Designing a minibinder for TsaE

The target is the tRNA threonylcarbamoyladenosine biosynthesis protein TsaE from Nitrospirota.

Target sequence: MVSHSTADTERLGHMIGNGLQGGEVFALYGEVGTGKTALIRGLAAGLGAGPRTVSSPTFVLIHEYQGRLPLAHADLYRLDSAQSLPHLGLEEYFDGRTVVAVEWAERAGNELPLDRVDIRFSHQSPTERTIMITTTGLRAHEALTRIFGHAIQLQCGKLSPAPASPQRGNAPA

Starting binder, 81 residues: NSFGLAEYIYSFLIVREDGSYFDLEIFSPKFDLERLIRFGEGLMAAFPDAIEVRIRVYRPSADGDDDDDLELLREFVLRRR

Computed backbone of the complex, before any changes:
Amino acid sequence: MVSHSTADTERLGHMIGNGLQGGEVFALYGEVGTGKTALIRGLAAGLGAGPRTVSSPTFVLIHEYQGRLPLAHADLYRLDSAQSLPHLGLEEYFDGRTVVAVEWAERAGNELPLDRVDIRFSHQSPTERTIMITTTGLRAHEALTRIFGHAIQLQCGKLSPAPASPQRGNAPA
Amino acid sequence: NSFGLAEYIYSFLIVREDGSYFDLEIFSPKFDLERLIRFGEGLMAAFPDAIEVRIRVYRPSADGDDDDDLELLREFVLRRR
């Protein structure tokens, strides 16, 4: 059950990563074990990033990846207060070129850009998972449009659209 | 409450062979119908054990109560062939 959910979340992240152009900001919300880190692994894979850099024993909260775009992964679980956020240097990554993904984004208070994609993870039951994506601002909206457009482009080369209404009874074999 | 520009809720329900499901909800300004269907086809391809993707479009309640008052506007069902 849990491994299926992780793989599904990684696949979604991979689809999103394929559509990124740089500078997108993702704020991730949800309880422990709901798939936030799995989505970010998917993003990195969609960007073609190599293995995650080995963490220093100095409690680094920001990990950097390099694929076709730079990706900064910030995990704010252990952030003492939002006042500590400027000392992490996270705002240096809001440069219009780096993809930034923030876990435990509620710990940032109002310090994240308003132009962003919010992703909320929840479980309704062991077999039910919901991921909610909300965009604010023009860049975030355009990013979501590109993500959908990229997926559509790939599938149009290999699949026909389904009929507008479901059919009872199958097409001839 | 969505963050500013969302006018519709788009639900993509991925139904799996084992009876489990995965629901993706997107709150954003409207997309055209062709993009919604093609994205659903992309989800079907990305999830090899999916047997069905149900696409639902909702309008949030005009009175702004909660998700229980959503008005279903459209439903499309994609099935694996």

All structures and binding outcomes described here are predicted by computation, and none comes from an experiment.

Variant 1. D49P replaces an acidic loop residue of the starting binder, which has no reliably modelled position on the target and thus no assignable contacts. Once D49P is in the sequence, affinity is predicted to be lower. Proline removes a charge and restricts the backbone, but the complex remains too uncertain to show whether either matters.

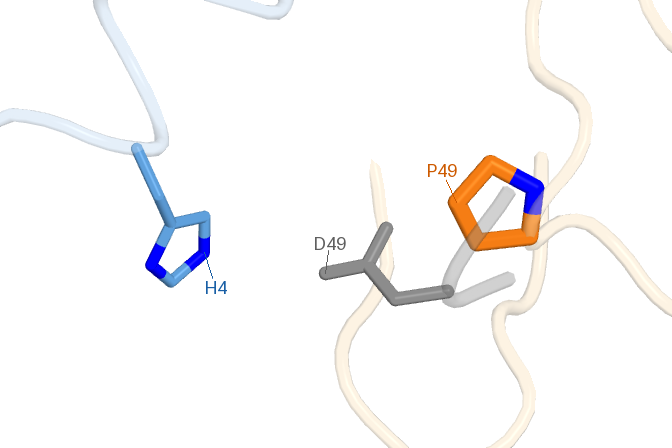
D49P near target His4, with the old side chain gray, the new one orange and target residues blue. Dashes in these pictures mark polar contacts in a single prediction; some don't hold up in repeat predictions, and the text doesn't count them.

Variant 2. L43M exchanges a branched side chain in the binder's first helix, with no established partners, for a more flexible one. Computed affinity following L43M turns out lower. The binder still lacks a credible placement, so no contact explains the loss.

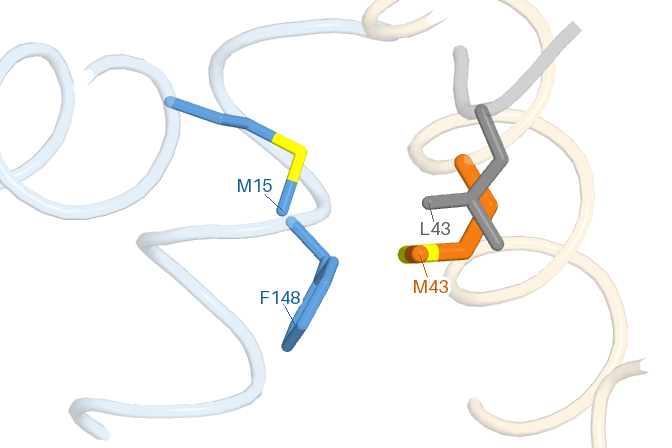
L43M with target Met15 and Phe148.

Variant 3. E25D+P48F shortens an acidic side chain in the binder's second strand and makes a loop proline aromatic; neither original residue has dependable contacts. Grafting the pair onto the running best, still the starting design, leaves its predicted grip about unchanged. The complex stays unresolved, and neither substitution is kept.

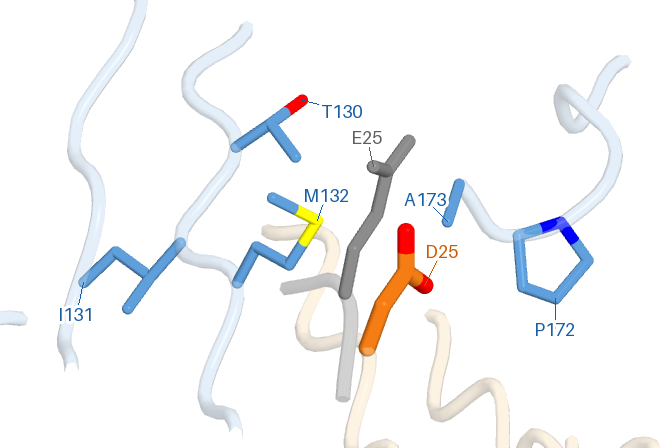
E25D with target Thr130, Ile131 and Met132.

Variant 4. D23L makes another acidic residue of the second strand hydrophobic, again with its original partners unknown. The predictions suggest that D23L renders the binder less potent at binding the target. Leucine gives up side-chain hydrogen bonding, although without a trustworthy complex that explanation is conjecture.

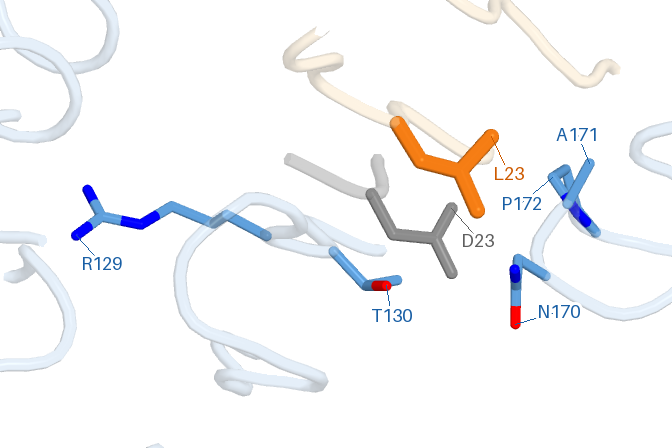
D23L with target Arg129 and Thr130.

Variant 5. R16H alters the binder's first strand, where Arg16 has no assignable contacts. With R16H in the sequence, affinity is expected to be higher, and the binder now takes up a well-defined position. His16 rests against target His4 and hydrogen-bonds to target Asp8. A compact polar ring plausibly fits this helical surface better than a long, mobile arginine. This variant becomes the running best.

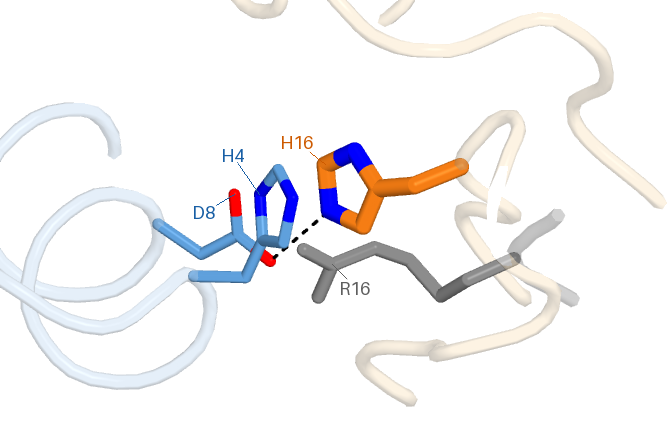
R16H with target His4 and Asp8.

Variant 6. F27M changes a second-strand residue that lies against target Met132 and Thr134 and shares a backbone hydrogen bond with Ile133. Modelled affinity following F27M turns out higher. Met27 retains the backbone bond and the Thr134 contact, while the binder shifts and its Phe3 reaches target Gly137. A rigid aromatic ring appears unnecessary here, and a flexible chain may let the paired strands settle more comfortably. F27M is carried forward.

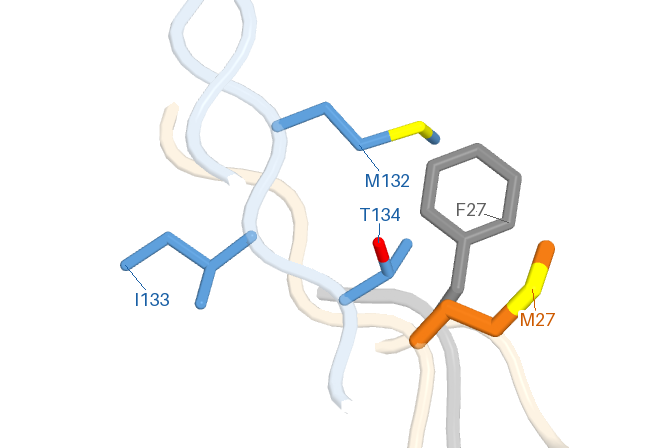
F27M with target Met132, Ile133 and Thr134.

Variant 7. F22W+M27A enlarges one second-strand residue and trims another. Phe22 touches target Asp8, Thr9 and Ile131, while Met27 touches Thr134 and pairs with the Ile133 backbone. Adding both substitutions to the running best leaves its computed grip about the same. Trp22 hydrogen-bonds to Asp8 and contacts Leu12, Arg129 and Ile131; Ala27 keeps only the backbone bond. Binder Ile26 and Phe47 gain contacts with target Leu144 and Leu12, respectively, but binder Asp49 loses its salt bridge to target Arg11. Gains and losses may cancel, and the pair is set aside.

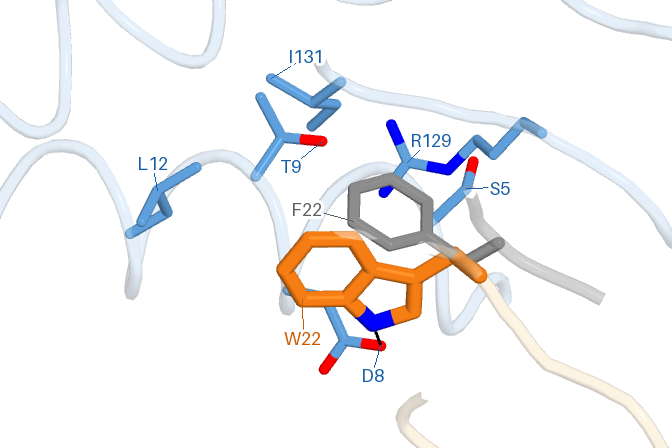
F22W with target Asp8, Thr9, Leu12, Arg129 and Ile131.

Variant 8. Y21K+F39Y alters both the second strand and the first helix. Tyr21 touches and hydrogen-bonds to target Glu128, and Phe39 sits against target Met15 and Phe148. Together, the substitutions are predicted to make the binder far more potent at binding the target. Lys21 only grazes Asp8, and Tyr39 stays against Phe148. The binder moves, so that its His16 nestles against target Asp8, its Asp23 hydrogen-bonds to Thr130 and its Met27 meets Met132, while the Phe3 contact and the Asp49 salt bridge are absent. The benefit probably comes from this overall reseating and cannot be assigned to either substitution alone. Both enter the running best.

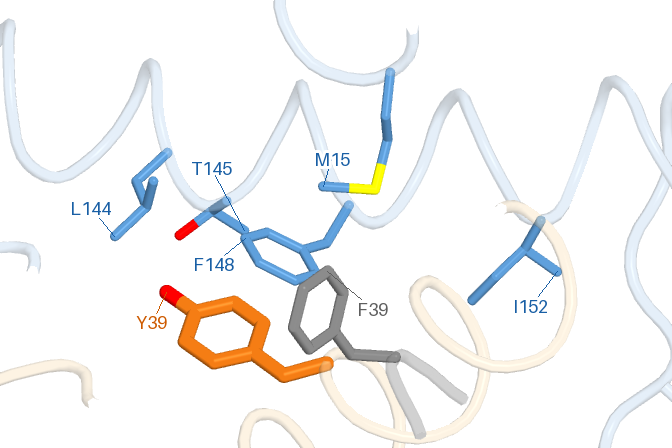
F39Y with target Met15, Leu144 and Phe148.

Variant 9. L43Y puts a larger side chain with a polar tip where binder Leu43 meets target Met15 and Phe148. Once L43Y is present, affinity is predicted to be far lower, and the binder can no longer be placed reliably. Since methionine also fares worse here in variant 2, this hydrophobic patch seems to suit the compact, branched shape of leucine. Leu43 stays.

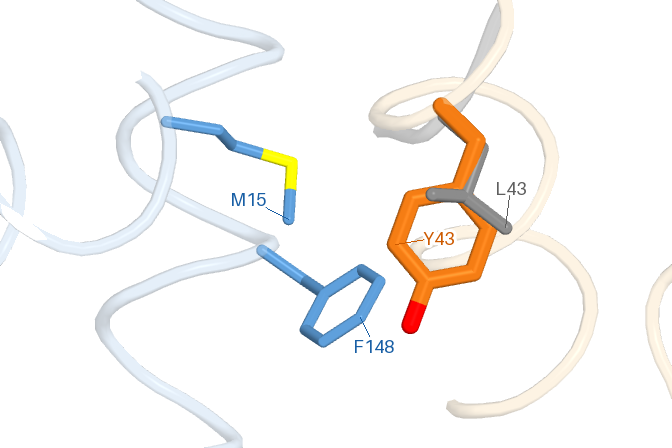
L43Y with target Met15 and Phe148, the variant superimposed on the earlier design's pose.

Variant 10. R35E reverses a charge in the binder's first helix, where Arg35 hydrogen-bonds to target Thr145. Predicted affinity following R35E turns out higher. Glu35 hydrogen-bonds instead to target His141, a turn earlier on the same helix. A carboxylate is a good acceptor for a histidine NH, which may make this the more favorable pairing. R35E joins the running best.

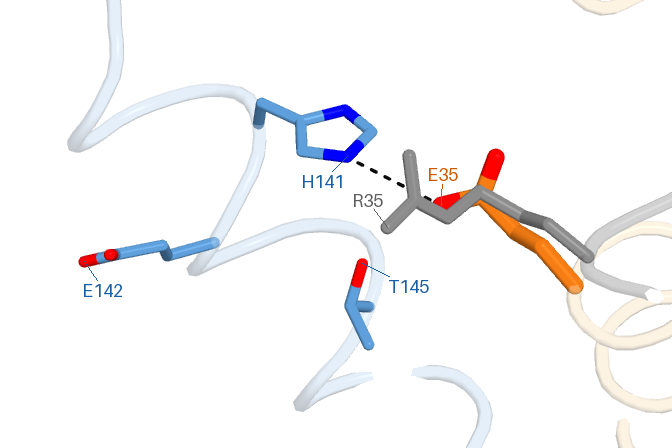
R35E with target His141, Glu142 and Thr145.

Variant 11. S20Q lengthens a polar residue in the binder's second strand that touches and hydrogen-bonds to target His4. Grafting S20Q onto the running best leaves its modelled grip essentially unchanged. Gln20 remains against His4 without the hydrogen bond, suggesting that this bond contributes little or that the longer side chain compensates. Ser20 is retained.

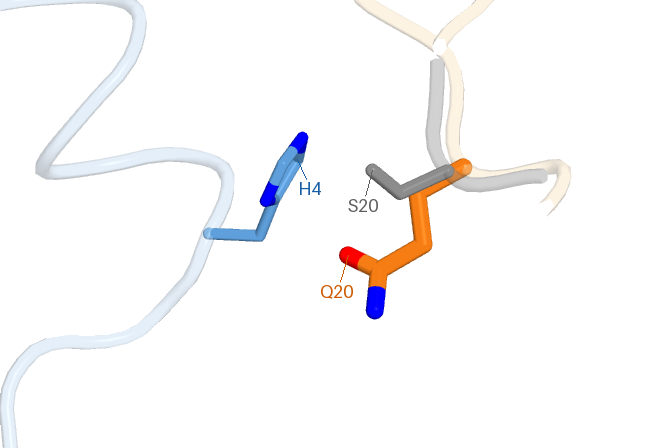
S20Q with target His4.

Variant 12. D69E extends an acidic loop residue of the binder that has no persistent contact with the target. The variant is expected to be about as potent a binder as the running best. Glu69 keeps the charge and likewise finds no partner, which probably explains the indifference. It is not adopted.

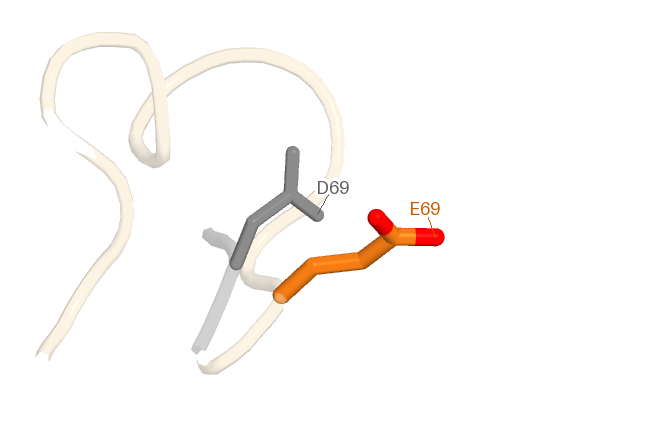
D69E, with no target residue near enough to draw.

Variant 13. R79D reverses a charge in the binder's fourth strand, where Arg79 makes no lasting target contact. With R79D in the sequence, computed affinity is much the same. Asp79 also stays unengaged, so charge here seems to matter little to recognition. The running best keeps arginine.

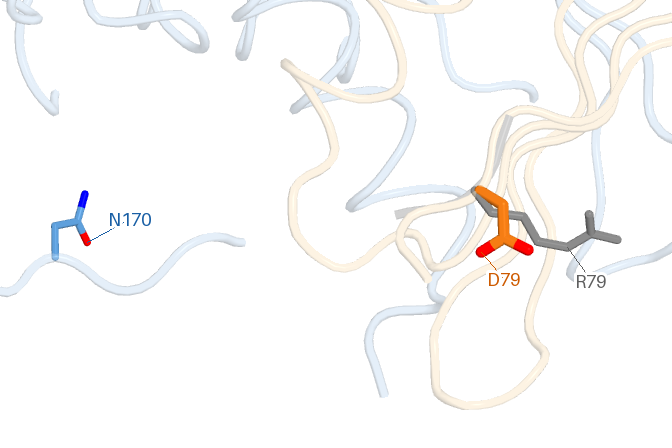
R79D with target Asn170.

Variant 14. V77T introduces a hydroxyl into the same strand, at a valine that does not consistently reach the target. Predicted affinity following V77T turns out about unchanged. Thr77 forms no stable contact either, and its similar branched shape presumably suits the strand. The substitution is not kept.

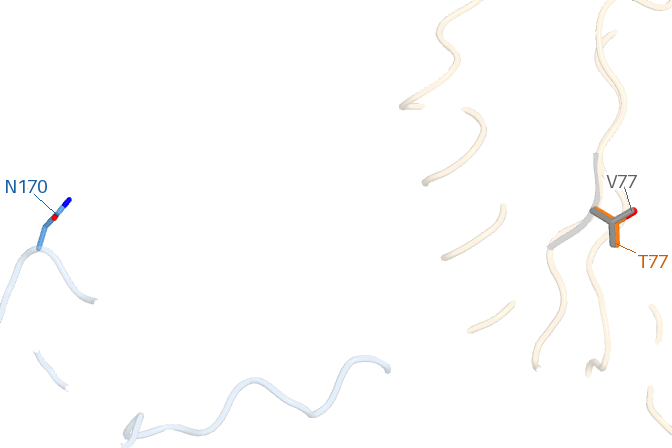
V77T with target Asn170.

Variant 15. E25R+I26F changes adjacent residues of the binder's second strand. Glu25 lies across target Thr130 and Met132 and makes backbone hydrogen bonds with Ile131 and Ile133; Ile26 contacts target Leu144 and Phe148. Grafting the pair onto the running best loosens its predicted grip. Both positions keep their partners, and Phe26 adds Ile133, but the binder shifts. Its Ser20 and Lys21 engage target Thr127 and its Ile9 meets Met132, while Ser20 leaves His4 and Asp23 loses its bond to Thr130. The added bulk or the reversed charge may displace the strand, though their effects cannot be separated. Neither is retained.

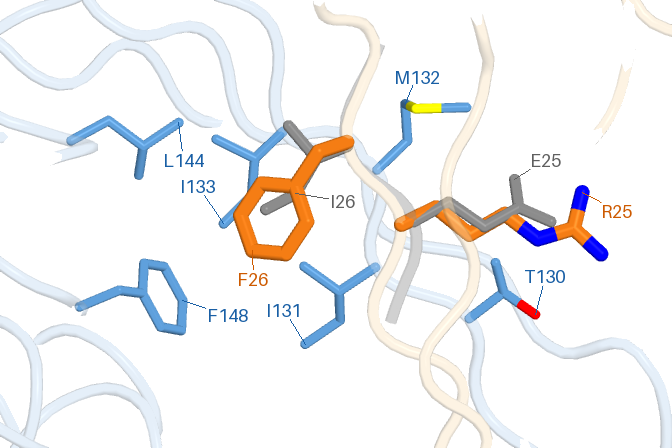
E25R+I26F with target Thr130, Ile131, Met132, Ile133, Leu144 and Phe148.

Variant 16. G42L adds a side chain in the binder's first helix, where Gly42 only brushes target Met15, Phe148, Ala151 and Ile152. By prediction, G42L renders the binder far less potent at binding the target. Leu42 presses against Met15 and Phe148, and the binder moves. Its Lys21 engages target Thr127, Glu128 and Arg129, but the Ser20 bond to His4, the Asp23 bond to Thr130 and the Met27 contact with Met132 disappear. Glycine probably permits a close approach of the helices that leucine obstructs, and it stays.

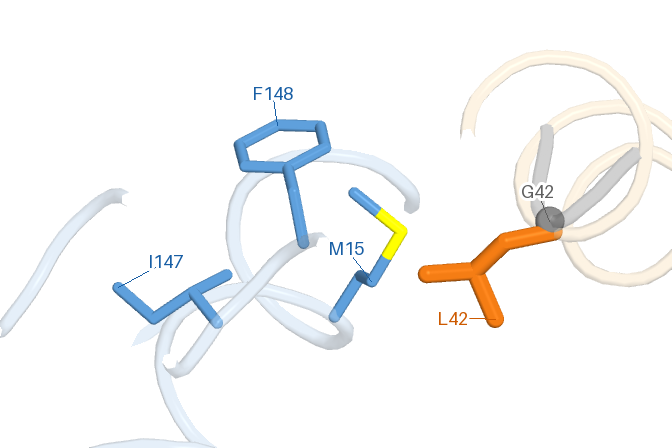
G42L with target Met15, Ile147 and Phe148, the old binder superimposed on the new pose.

Variant 17. A46L enlarges the residue one turn further along that helix, where Ala46 touches target Met15. Once A46L is in the sequence, affinity is expected to be far lower. Leu46 reaches Arg11 as well as Met15, and binder Glu35 gains a hydrogen bond to target Thr145. However, binder Leu43 loses Met15 and binder Phe47 loses target Leu12. The larger side chain appears to act as a wedge, lifting its hydrophobic neighbors off the target, and it is not kept.

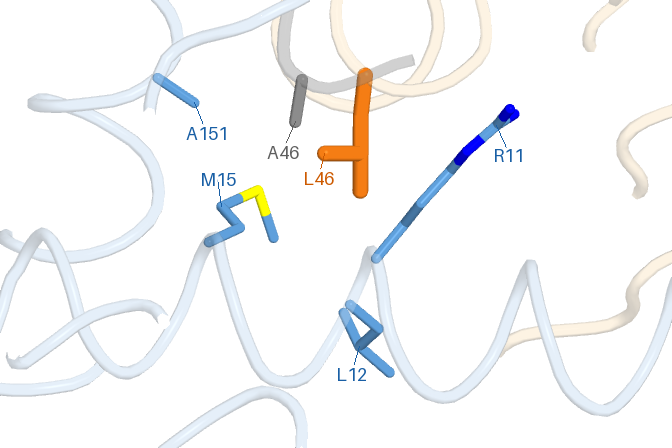
A46L with target Arg11, Leu12, Met15 and Ala151.

The best design overall is variant 10, which carries R16H+Y21K+F27M+R35E+F39Y. It is predicted to bind far better than the starting design, through a confidently modelled interface.

Final sequence: NSFGLAEYIYSFLIVHEDGSKFDLEIMSPKFDLEELIRYGEGLMAAFPDAIEVRIRVYRPSADGDDDDDLELLREFVLRRR

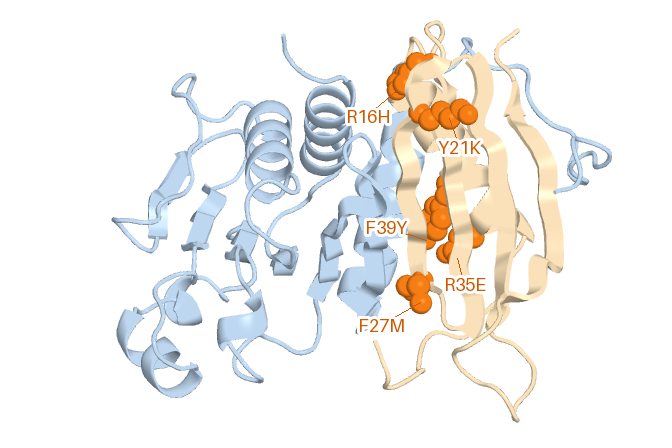
The whole final complex, with the target pale blue, the binder pale orange and side chains that differ from the start shown as orange spheres.

Against TsaE, the predictions favor a binder that pairs a strand with the target's sheet and lays a helix closely against the neighboring helices. Binder residues 23, 25 and 27 hydrogen-bond to the backbone of target Ile131 and Ile133, with Asp23 also bonding to Thr130 and methionine preferred to phenylalanine at 27. The intervening Phe22, Leu24 and Ile26 supply hydrophobic cover for target Leu12, Ile131, Ile133, Leu144 and Phe148.

On the binder's helix, the predictions favor very small residues at 42 and 46 and leucine at 43, facing target Met15 and Phe148. Tyr39, tested only together with Lys21, adds an aromatic ring against target Leu144 and Phe148. Around this core, histidine at 16 suits target His4 and Asp8, and glutamate at 35 suits target His141. In the final model, the binder's loop from Phe47 to Asp49 covers target Arg11, with Asp49 forming a salt bridge to it.

The conservative changes at binder positions 69 and 77, the charge reversal at 79 and glutamine at 20 make little predicted difference. The main thing to avoid is extra bulk at 42, 43 or 46, along with the combination of Arg25 and Phe26. At this site, a larger side chain can gain local contacts and still lower predicted affinity, apparently by unseating the rest of the interface.